Researcher: The target is methylated-DNA--[protein]-cysteine S-methyltransferase from Gammaproteobacteria.

Target sequence: MSTIYTSTLSSPLGLLYLAHANDILYALDFVEFPERFLAQRDKYAHQAHFEDGELSTPIRQHLQDYFAGELSVLNQIRVHTQGTAFQQGVWHGLRQIPVGDAWSYKQLAQQLHHPQSQRAIGMANSKNPIPLVIPCHRVINSNGQLGGYSGALWRKEWLLRHEGFYSKTKSSY

Starting minibinder: DDGKLYKLIKAMIKKGDPSLFAEIKKRIKKLDVKSLKYLLDYFEAIYEWYKDNGLFKSEEQRKLFERVLKFIKKEYEKKKK

The predicted pose of the binder on its target:
Amino acid sequence: MSTIYTSTLSSPLGLLYLAHANDILYALDFVEFPERFLAQRDKYAHQAHFEDGELSTPIRQHLQDYFAGELSVLNQIRVHTQGTAFQQGVWHGLRQIPVGDAWSYKQLAQQLHHPQSQRAIGMANSKNPIPLVIPCHRVINSNGQLGGYSGALWRKEWLLRHEGFYSKTKSSY
Amino acid sequence: DDGKLYKLIKAMIKKGDPSLFAEIKKRIKKLDVKSLKYLLDYFEAIYEWYKDNGLFKSEEQRKLFERVLKFIKKEYEKKKK
């Protein structure tokens, strides 16, 4: 039986919850969504014990470096996800979106060889267990509007600006 | 364009060198109120994170960051009416 640690990290986006073990990230969420974070972490309850602990040094350093402007380091963070094969394909595909770019849902569907599955891709995107590191914020509507974001639209706007993708199109928030 | 302004501010703060500030001020003055709000929100979040976690490399960097934030906020308040 392995141990998965729950940790917090300060960021420009507020406090983050993280679940991790052995330098692998299993869940991430923002401080106002504790139940959502726990639901993702608790998918591992059959194979791990949970306890509070310090964030592993590689994960902490990469996240801090990202927020300090080393934008490409997010891809160095190792992740593990549980989900359907379709969901895991979508989440893997999200990590292929270059920092500084944003793809439409249509572009993502084409890249995944599922061009008729835009709605299902959007649903998988909304169930991302590790936002930020799995960069669902880099998917926008084809008209250039931000669309939705599970961490609130202000965080999506912030992340896209931080990453060098600047859009004047907004949702009403 | 907004993207160049963000890069100029980031570069000035990283170096702790105010030499870009005159050009930055000119670009900030051209922004509409919505773009000023976004600029302010973005750099305030980074500033507060730096402050709360001791991330400033020098007093000069901190003061320069505070100077540019003060200017953005002044222009935002001016145009917000």

Modeller: Every structure and outcome here is a computed prediction, with no binding measurements behind it.

Researcher: The first candidate is D2E, in the binder's first helix, where Asp2 has no steady contact with the target. What happens?

Modeller: It is predicted to bind more tightly and becomes the current lead. Glu2 forms a salt bridge with the target's Arg161. The charge is unchanged, so the extra methylene probably supplies the necessary reach.

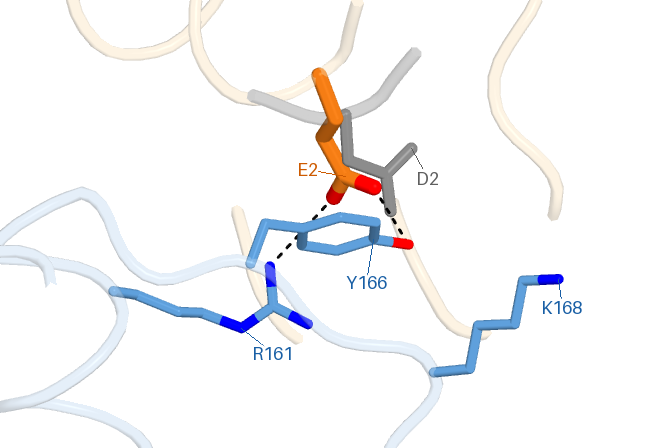
D2E near the target's Arg161 and Tyr166, with the old side chain gray, the new one orange and target residues blue. Only one of the repeated predictions is pictured each time, with dashes for its possible hydrogen bonds; the text counts only contacts that most of the models share.

Researcher: In the same helix, Lys10 hydrogen-bonds to the backbone of the target's His162. What about K10L?

Modeller: Predicted binding is weaker, so Lys10 stays. Leucine cannot make that bond and only grazes the target's Ala68, Gly69 and His162. The binder's Glu2 also loses its salt bridge, suggesting the effect spreads along the helix.

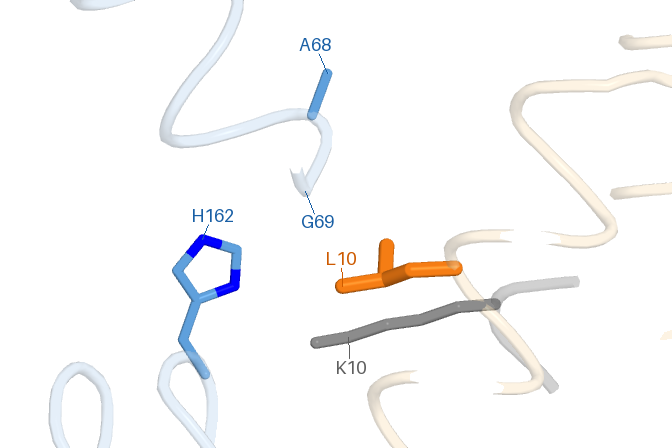
K10L beside the target's Ala68, Gly69 and His162.

Researcher: E2Y+D41M changes the salt-bridging Glu2 along with Asp41, which sits in the third helix and brushes the target's Trp158 and Tyr173.

Modeller: This candidate is predicted to bind much more weakly than the current lead. Tyr2 rests against the target's Tyr166, while Met41 hardly meets Trp158. Losing the salt bridge probably hurts, though either change could contribute.

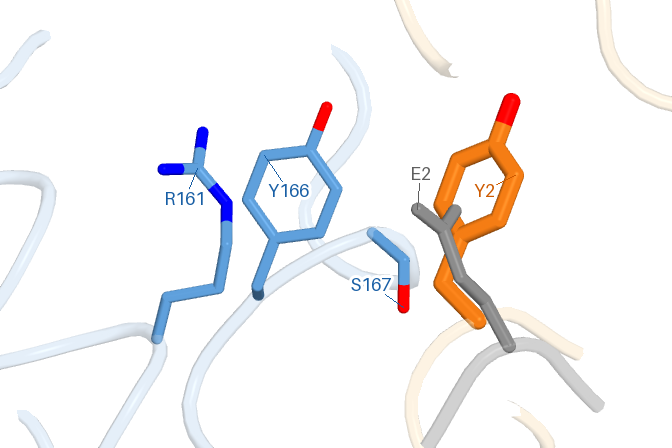
E2Y with the target's Arg161, Tyr166 and Ser167.

Researcher: And E2R+K10Y, replacing the binder's partners for Arg161 and the His162 backbone?

Modeller: Much weaker binding is predicted, and the binder shifts on the target. Tyr10 lies against the target's Ala68 and Gly69, but the bond to His162 is gone. Arg2 puts a positive charge near Arg161, so repulsion plausibly adds to the loss.

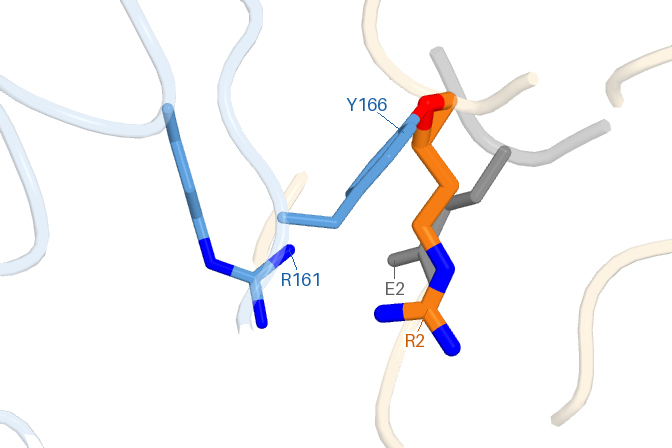
E2R near the target's Arg161 and Tyr166.

Researcher: K10M+Y38M alters Lys10 again, plus Tyr38 in the third helix. That tyrosine packs against the target's Glu157, Arg161 and Tyr173 and hydrogen-bonds to the Ser171 backbone.

Modeller: The pair is predicted to bind more weakly. Met10 scarcely reaches the target's Ala68, and Met38 keeps only Arg161. Both positions give up hydrogen bonds, which may outweigh a new one from the binder's Lys14 to the Ala68 backbone.

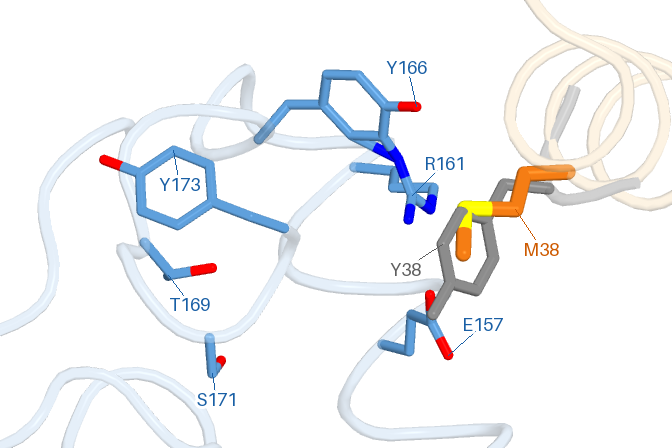
Y38M among the target's Glu157, Arg161, Ser171 and Tyr173.

Researcher: One turn along, the binder's Tyr42 packs against the target's Trp158 and His162. Its backbone hydrogen-bonds to the former and its side chain to the latter. How does Y42L fare?

Modeller: It is predicted to bind far more weakly, with no reliable bound arrangement. Leucine has neither a flat ring nor a polar group, and this site may need both.

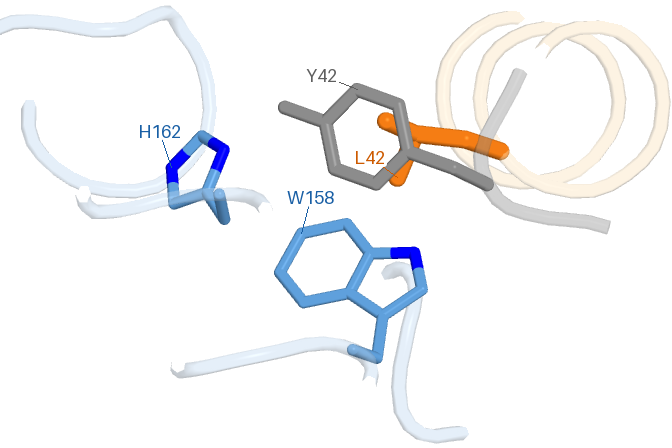
Y42L with the target's Trp158 and His162.

Researcher: E2Y+A45L changes Glu2, the partner of Arg161, and the third helix's Ala45, which nestles against the target's Pro12 and Trp158.

Modeller: Binding is predicted to weaken, so neither change is kept. Tyr2 finds no steady partner, and Leu45 touches Trp158 but not Pro12. The missing salt bridge could account for this, so it says little about leucine itself.

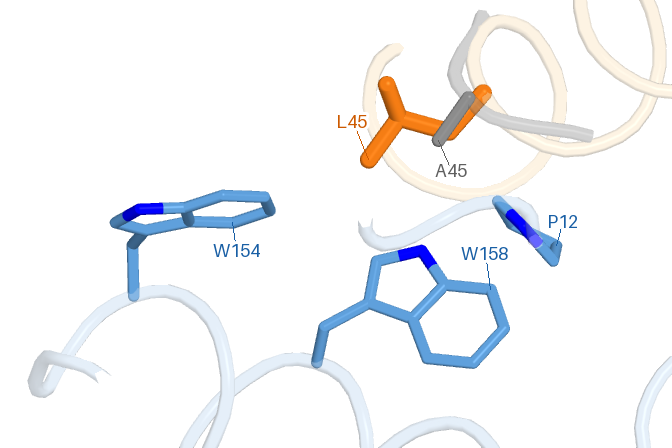
A45L near the target's Pro12, Trp154 and Trp158.

Researcher: What about K34G+W49F? The binder's Lys34 skims the target's Lys170 and Ser171. Its Trp49 covers Ser10, Ser11, Pro12, Gln64 and Phe67, hydrogen-bonding to the Ser10 backbone.

Modeller: The prediction is weaker binding. Phe49 retains most of the packing but lacks the indole NH that bonds to Ser10, and the binder's Asn53 switches its hydrogen bond from Ser10 to Gln64. Gly34 makes no steady contact and may loosen the helix, so the cause could be shared.

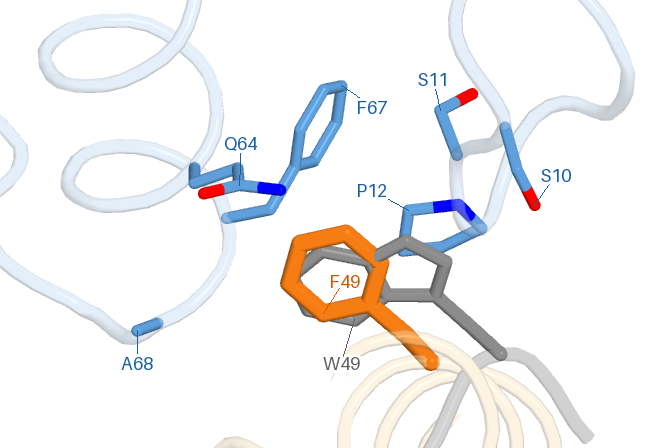
W49F against the target's Ser10, Ser11, Pro12, Gln64 and Phe67.

Researcher: Y38I+N53E replaces Tyr38, with its contacts around the target's Arg161, and Asn53, which hydrogen-bonds to the target's Ser10.

Modeller: Predicted binding is about the same, and the current lead stands. Ile38 touches only Arg161, while Glu53 keeps a bond to Ser10 and also packs against it. Either the tyrosine's other contacts matter little, or the changes offset each other.

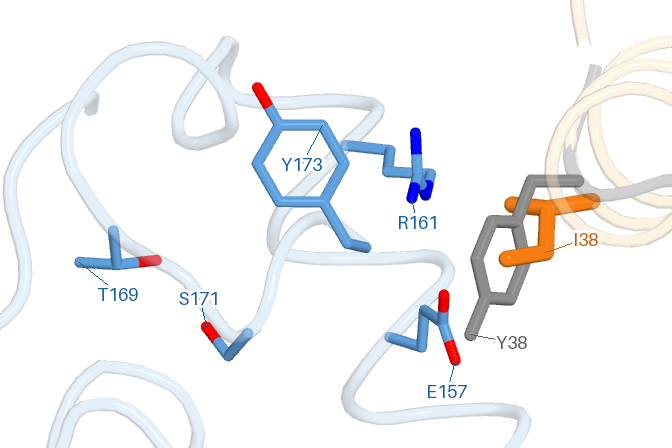
Y38I near the target's Glu157, Arg161, Ser171 and Tyr173.

Researcher: What does Y42K do to the binder's contact with the target's Trp158 and His162?

Modeller: Far weaker binding is predicted, and no convincing docked structure emerges. Lysine can donate hydrogen bonds, but it is flexible, lacks a ring and would bring positive charge near the target's Arg161. Polarity alone appears insufficient.

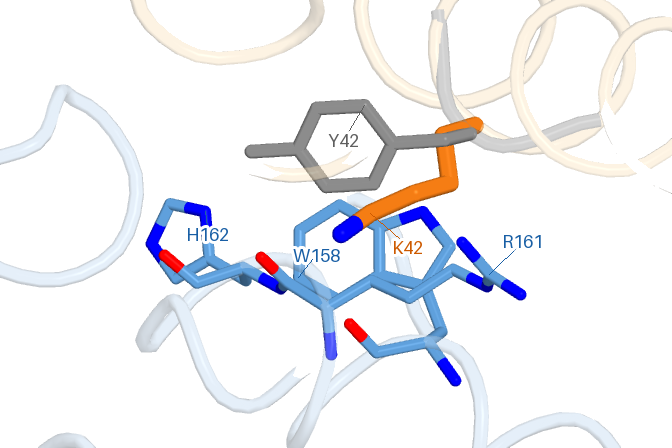
Y42K laid onto the earlier design's pose, with the target's Trp158, Arg161 and His162.

Researcher: Next is Y6W+S35Y. In the first helix, Tyr6 packs against and hydrogen-bonds to the target's Arg161. In the third, Ser35 has no steady partner.

Modeller: Together they are predicted to bind much more weakly. Trp6 meets Arg161 and Tyr166 without the hydrogen bond, and Tyr35 reaches the target's Tyr173. Meanwhile the binder's Ala45 and the Tyr42 backbone lose contact with Trp158. The added bulk may disturb the central fit.

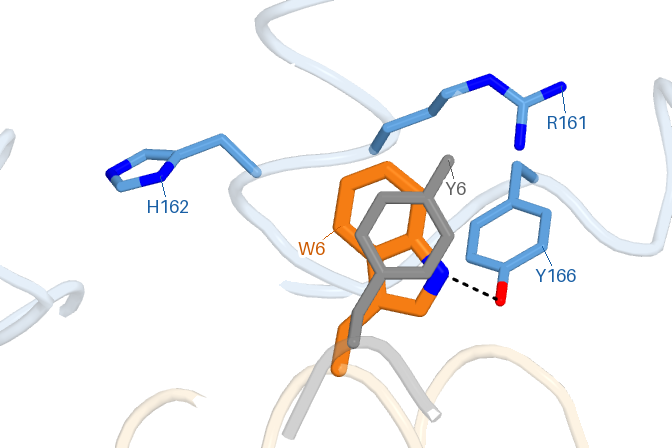
Y6W beside the target's Arg161, His162 and Tyr166.

Researcher: E2D+N53H restores the starting residue at position 2, now paired with Arg161, and replaces the asparagine bonded to the target's Ser10.

Modeller: This one is predicted to bind far more weakly. Asp2 again has no steady contact, and His53 lies against the target's Gln64. The binder's Trp49 also leaves its Ser10 bond for the Gln64 backbone, and Tyr50 engages Ala68. Those new contacts apparently cannot replace the salt bridge and the hold on Ser10.

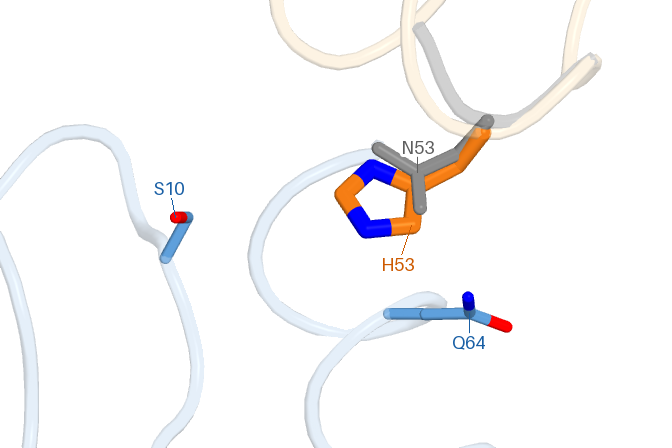
N53H with the target's Ser10 and Gln64, the old binder laid onto the new pose.

Researcher: How about K10S, at the lysine that bonds to the target's His162 backbone?

Modeller: It is predicted to bind more weakly. The serine makes no steady target contact, probably because it is too short. Taken with leucine, this suggests the position needs both length and a hydrogen-bond donor.

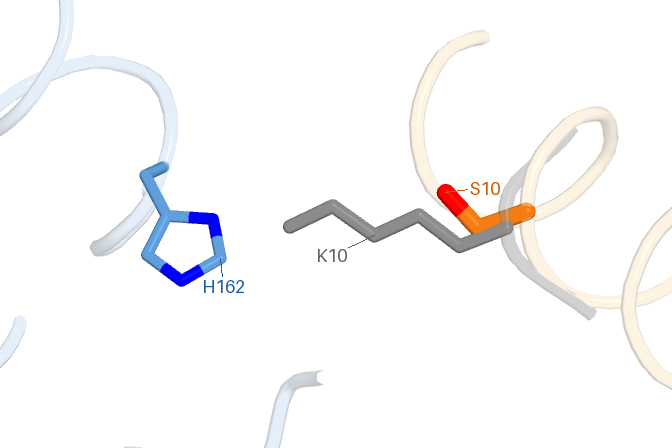
K10S near the target's His162.

Researcher: The binder's Ile46, in the third helix, packs against the target's Trp158. What comes of I46D?

Modeller: Predicted binding is much weaker, and the binder has no dependable placement. Aspartate removes hydrophobic packing and would put a charge in a largely nonpolar patch, where shedding water is likely costly.

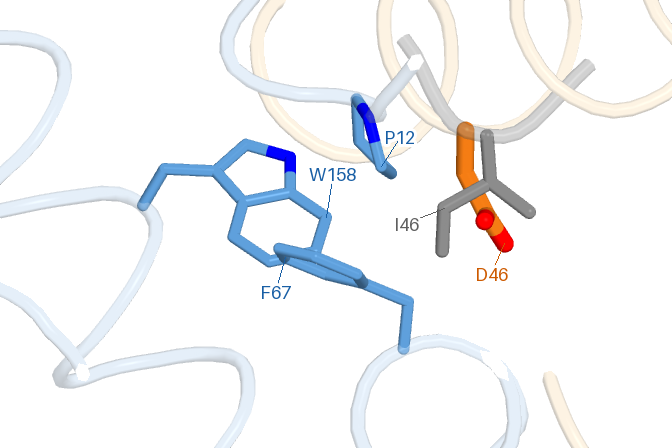
I46D among the target's Pro12, Phe67 and Trp158.

Researcher: And A45D next door, where alanine touches the target's Pro12 and Trp158?

Modeller: That candidate is predicted to bind much more weakly too. Asp45 packs against and hydrogen-bonds to Trp158, but it loses Pro12, and the binder's Tyr42 loses its backbone bond to Trp158. The new bond probably cannot repay the cost of burying a carboxylate.

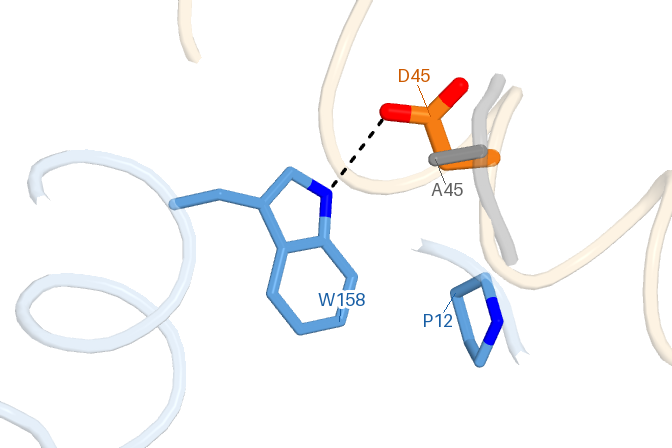
A45D beside the target's Pro12 and Trp158.

Researcher: Y42H+A45M changes the binder's ring against Trp158 and His162 together with its alanine against Pro12 and Trp158.

Modeller: Tighter binding is predicted, making this the current lead. His42 hydrogen-bonds to Trp158 and packs against Trp158, Arg161 and His162. Met45 spans Pro12 and Trp158 and reaches the target's Trp154. The binder's Lys10 engages His162 more fully and Ile46 gains Pro12, although Tyr6 loses its bond to Arg161. A compact polar ring and a flexible hydrophobic chain seem to fit well together, but neither can be credited alone.

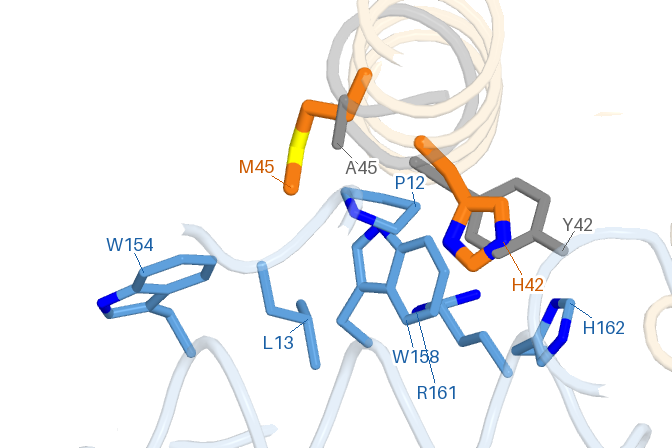
Y42H+A45M with the target's Pro12, Trp154, Trp158, Arg161 and His162.

Researcher: Now K14R+K34E. The first helix's Lys14 forms a salt bridge with the target's Glu70, while Lys34 just brushes Ser171.

Modeller: This is predicted to bind more tightly, and both changes enter the current lead. Arg14 keeps the salt bridge, packs against the target's Ala68 and Gly69, and hydrogen-bonds to the Gly69 backbone. The binder's Lys7 also meets Leu71. Arginine's broad guanidinium group plausibly suits this loop, though Glu34, grazing the target's Lys170, may help through charge.

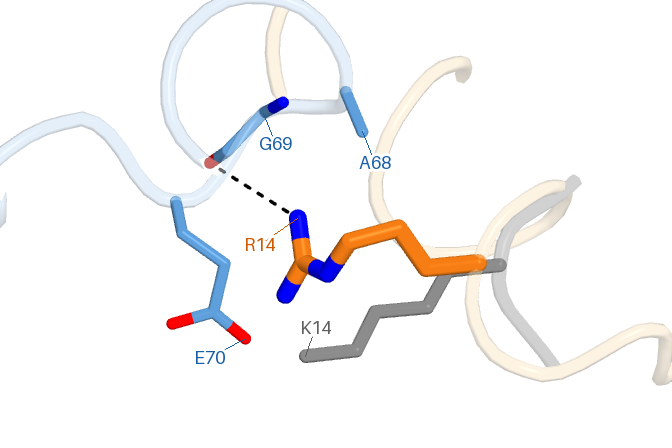
K14R beside the target's Ala68, Gly69 and Glu70.

Researcher: The binder's His42 bonds to Trp158 and packs against it, Arg161 and His162. What does H42L do?

Modeller: It is predicted to bind far more weakly, so histidine stays. Leu42 still touches Trp158 and His162 but loses the hydrogen bond and Arg161. The binder's Lys7 and Lys10 also part from the target's Leu71 and Gly69. Again, hydrophobic packing alone seems inadequate here.

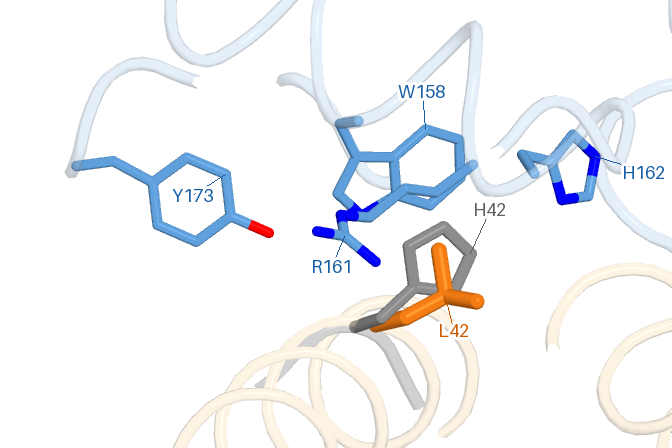
H42L with the target's Trp158, Arg161 and His162.

Researcher: Which design comes out best overall?

Modeller: The one carrying D2E+K14R+K34E+Y42H+A45M. It is predicted to bind much more tightly than the start, with a confidently modelled interface.

Final sequence: DEGKLYKLIKAMIRKGDPSLFAEIKKRIKKLDVESLKYLLDHFEMIYEWYKDNGLFKSEEQRKLFERVLKFIKKEYEKKKK

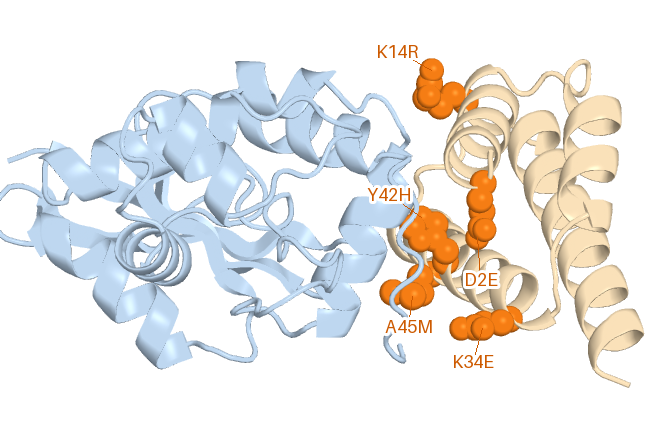
The final complex, with the target pale blue, the binder pale orange and side chains that differ from the start as orange spheres.

Researcher: So what does this target want from a binder?

Modeller: The predictions favor a third helix fitted around the target's Trp158. Binder position 42 suits a ring that can hydrogen-bond, while 45 and 46 suit nonpolar side chains against Pro12 and Trp158. The preferred combination is His42, Met45 and Ile46. Further along, Trp49 and a hydrogen-bonding residue at 53 hold the target's Ser10 region. Position 38 may be more tolerant.

In the first helix, they favor long charged side chains: Glu2 for the target's Arg161, Lys10 for His162 and Arg14 for the loop around Glu70, with Tyr6 resting on Arg161.

They disfavor aspartate at 45 or 46, leucine or lysine at 42, and short or nonpolar residues at 10. With less certainty, since the changes come in pairs, they also argue against positive charge at 2 and added bulk at 6 and 35. Extra contacts at the edges tend not to compensate when the fit around Trp158 or Ser10 is disturbed.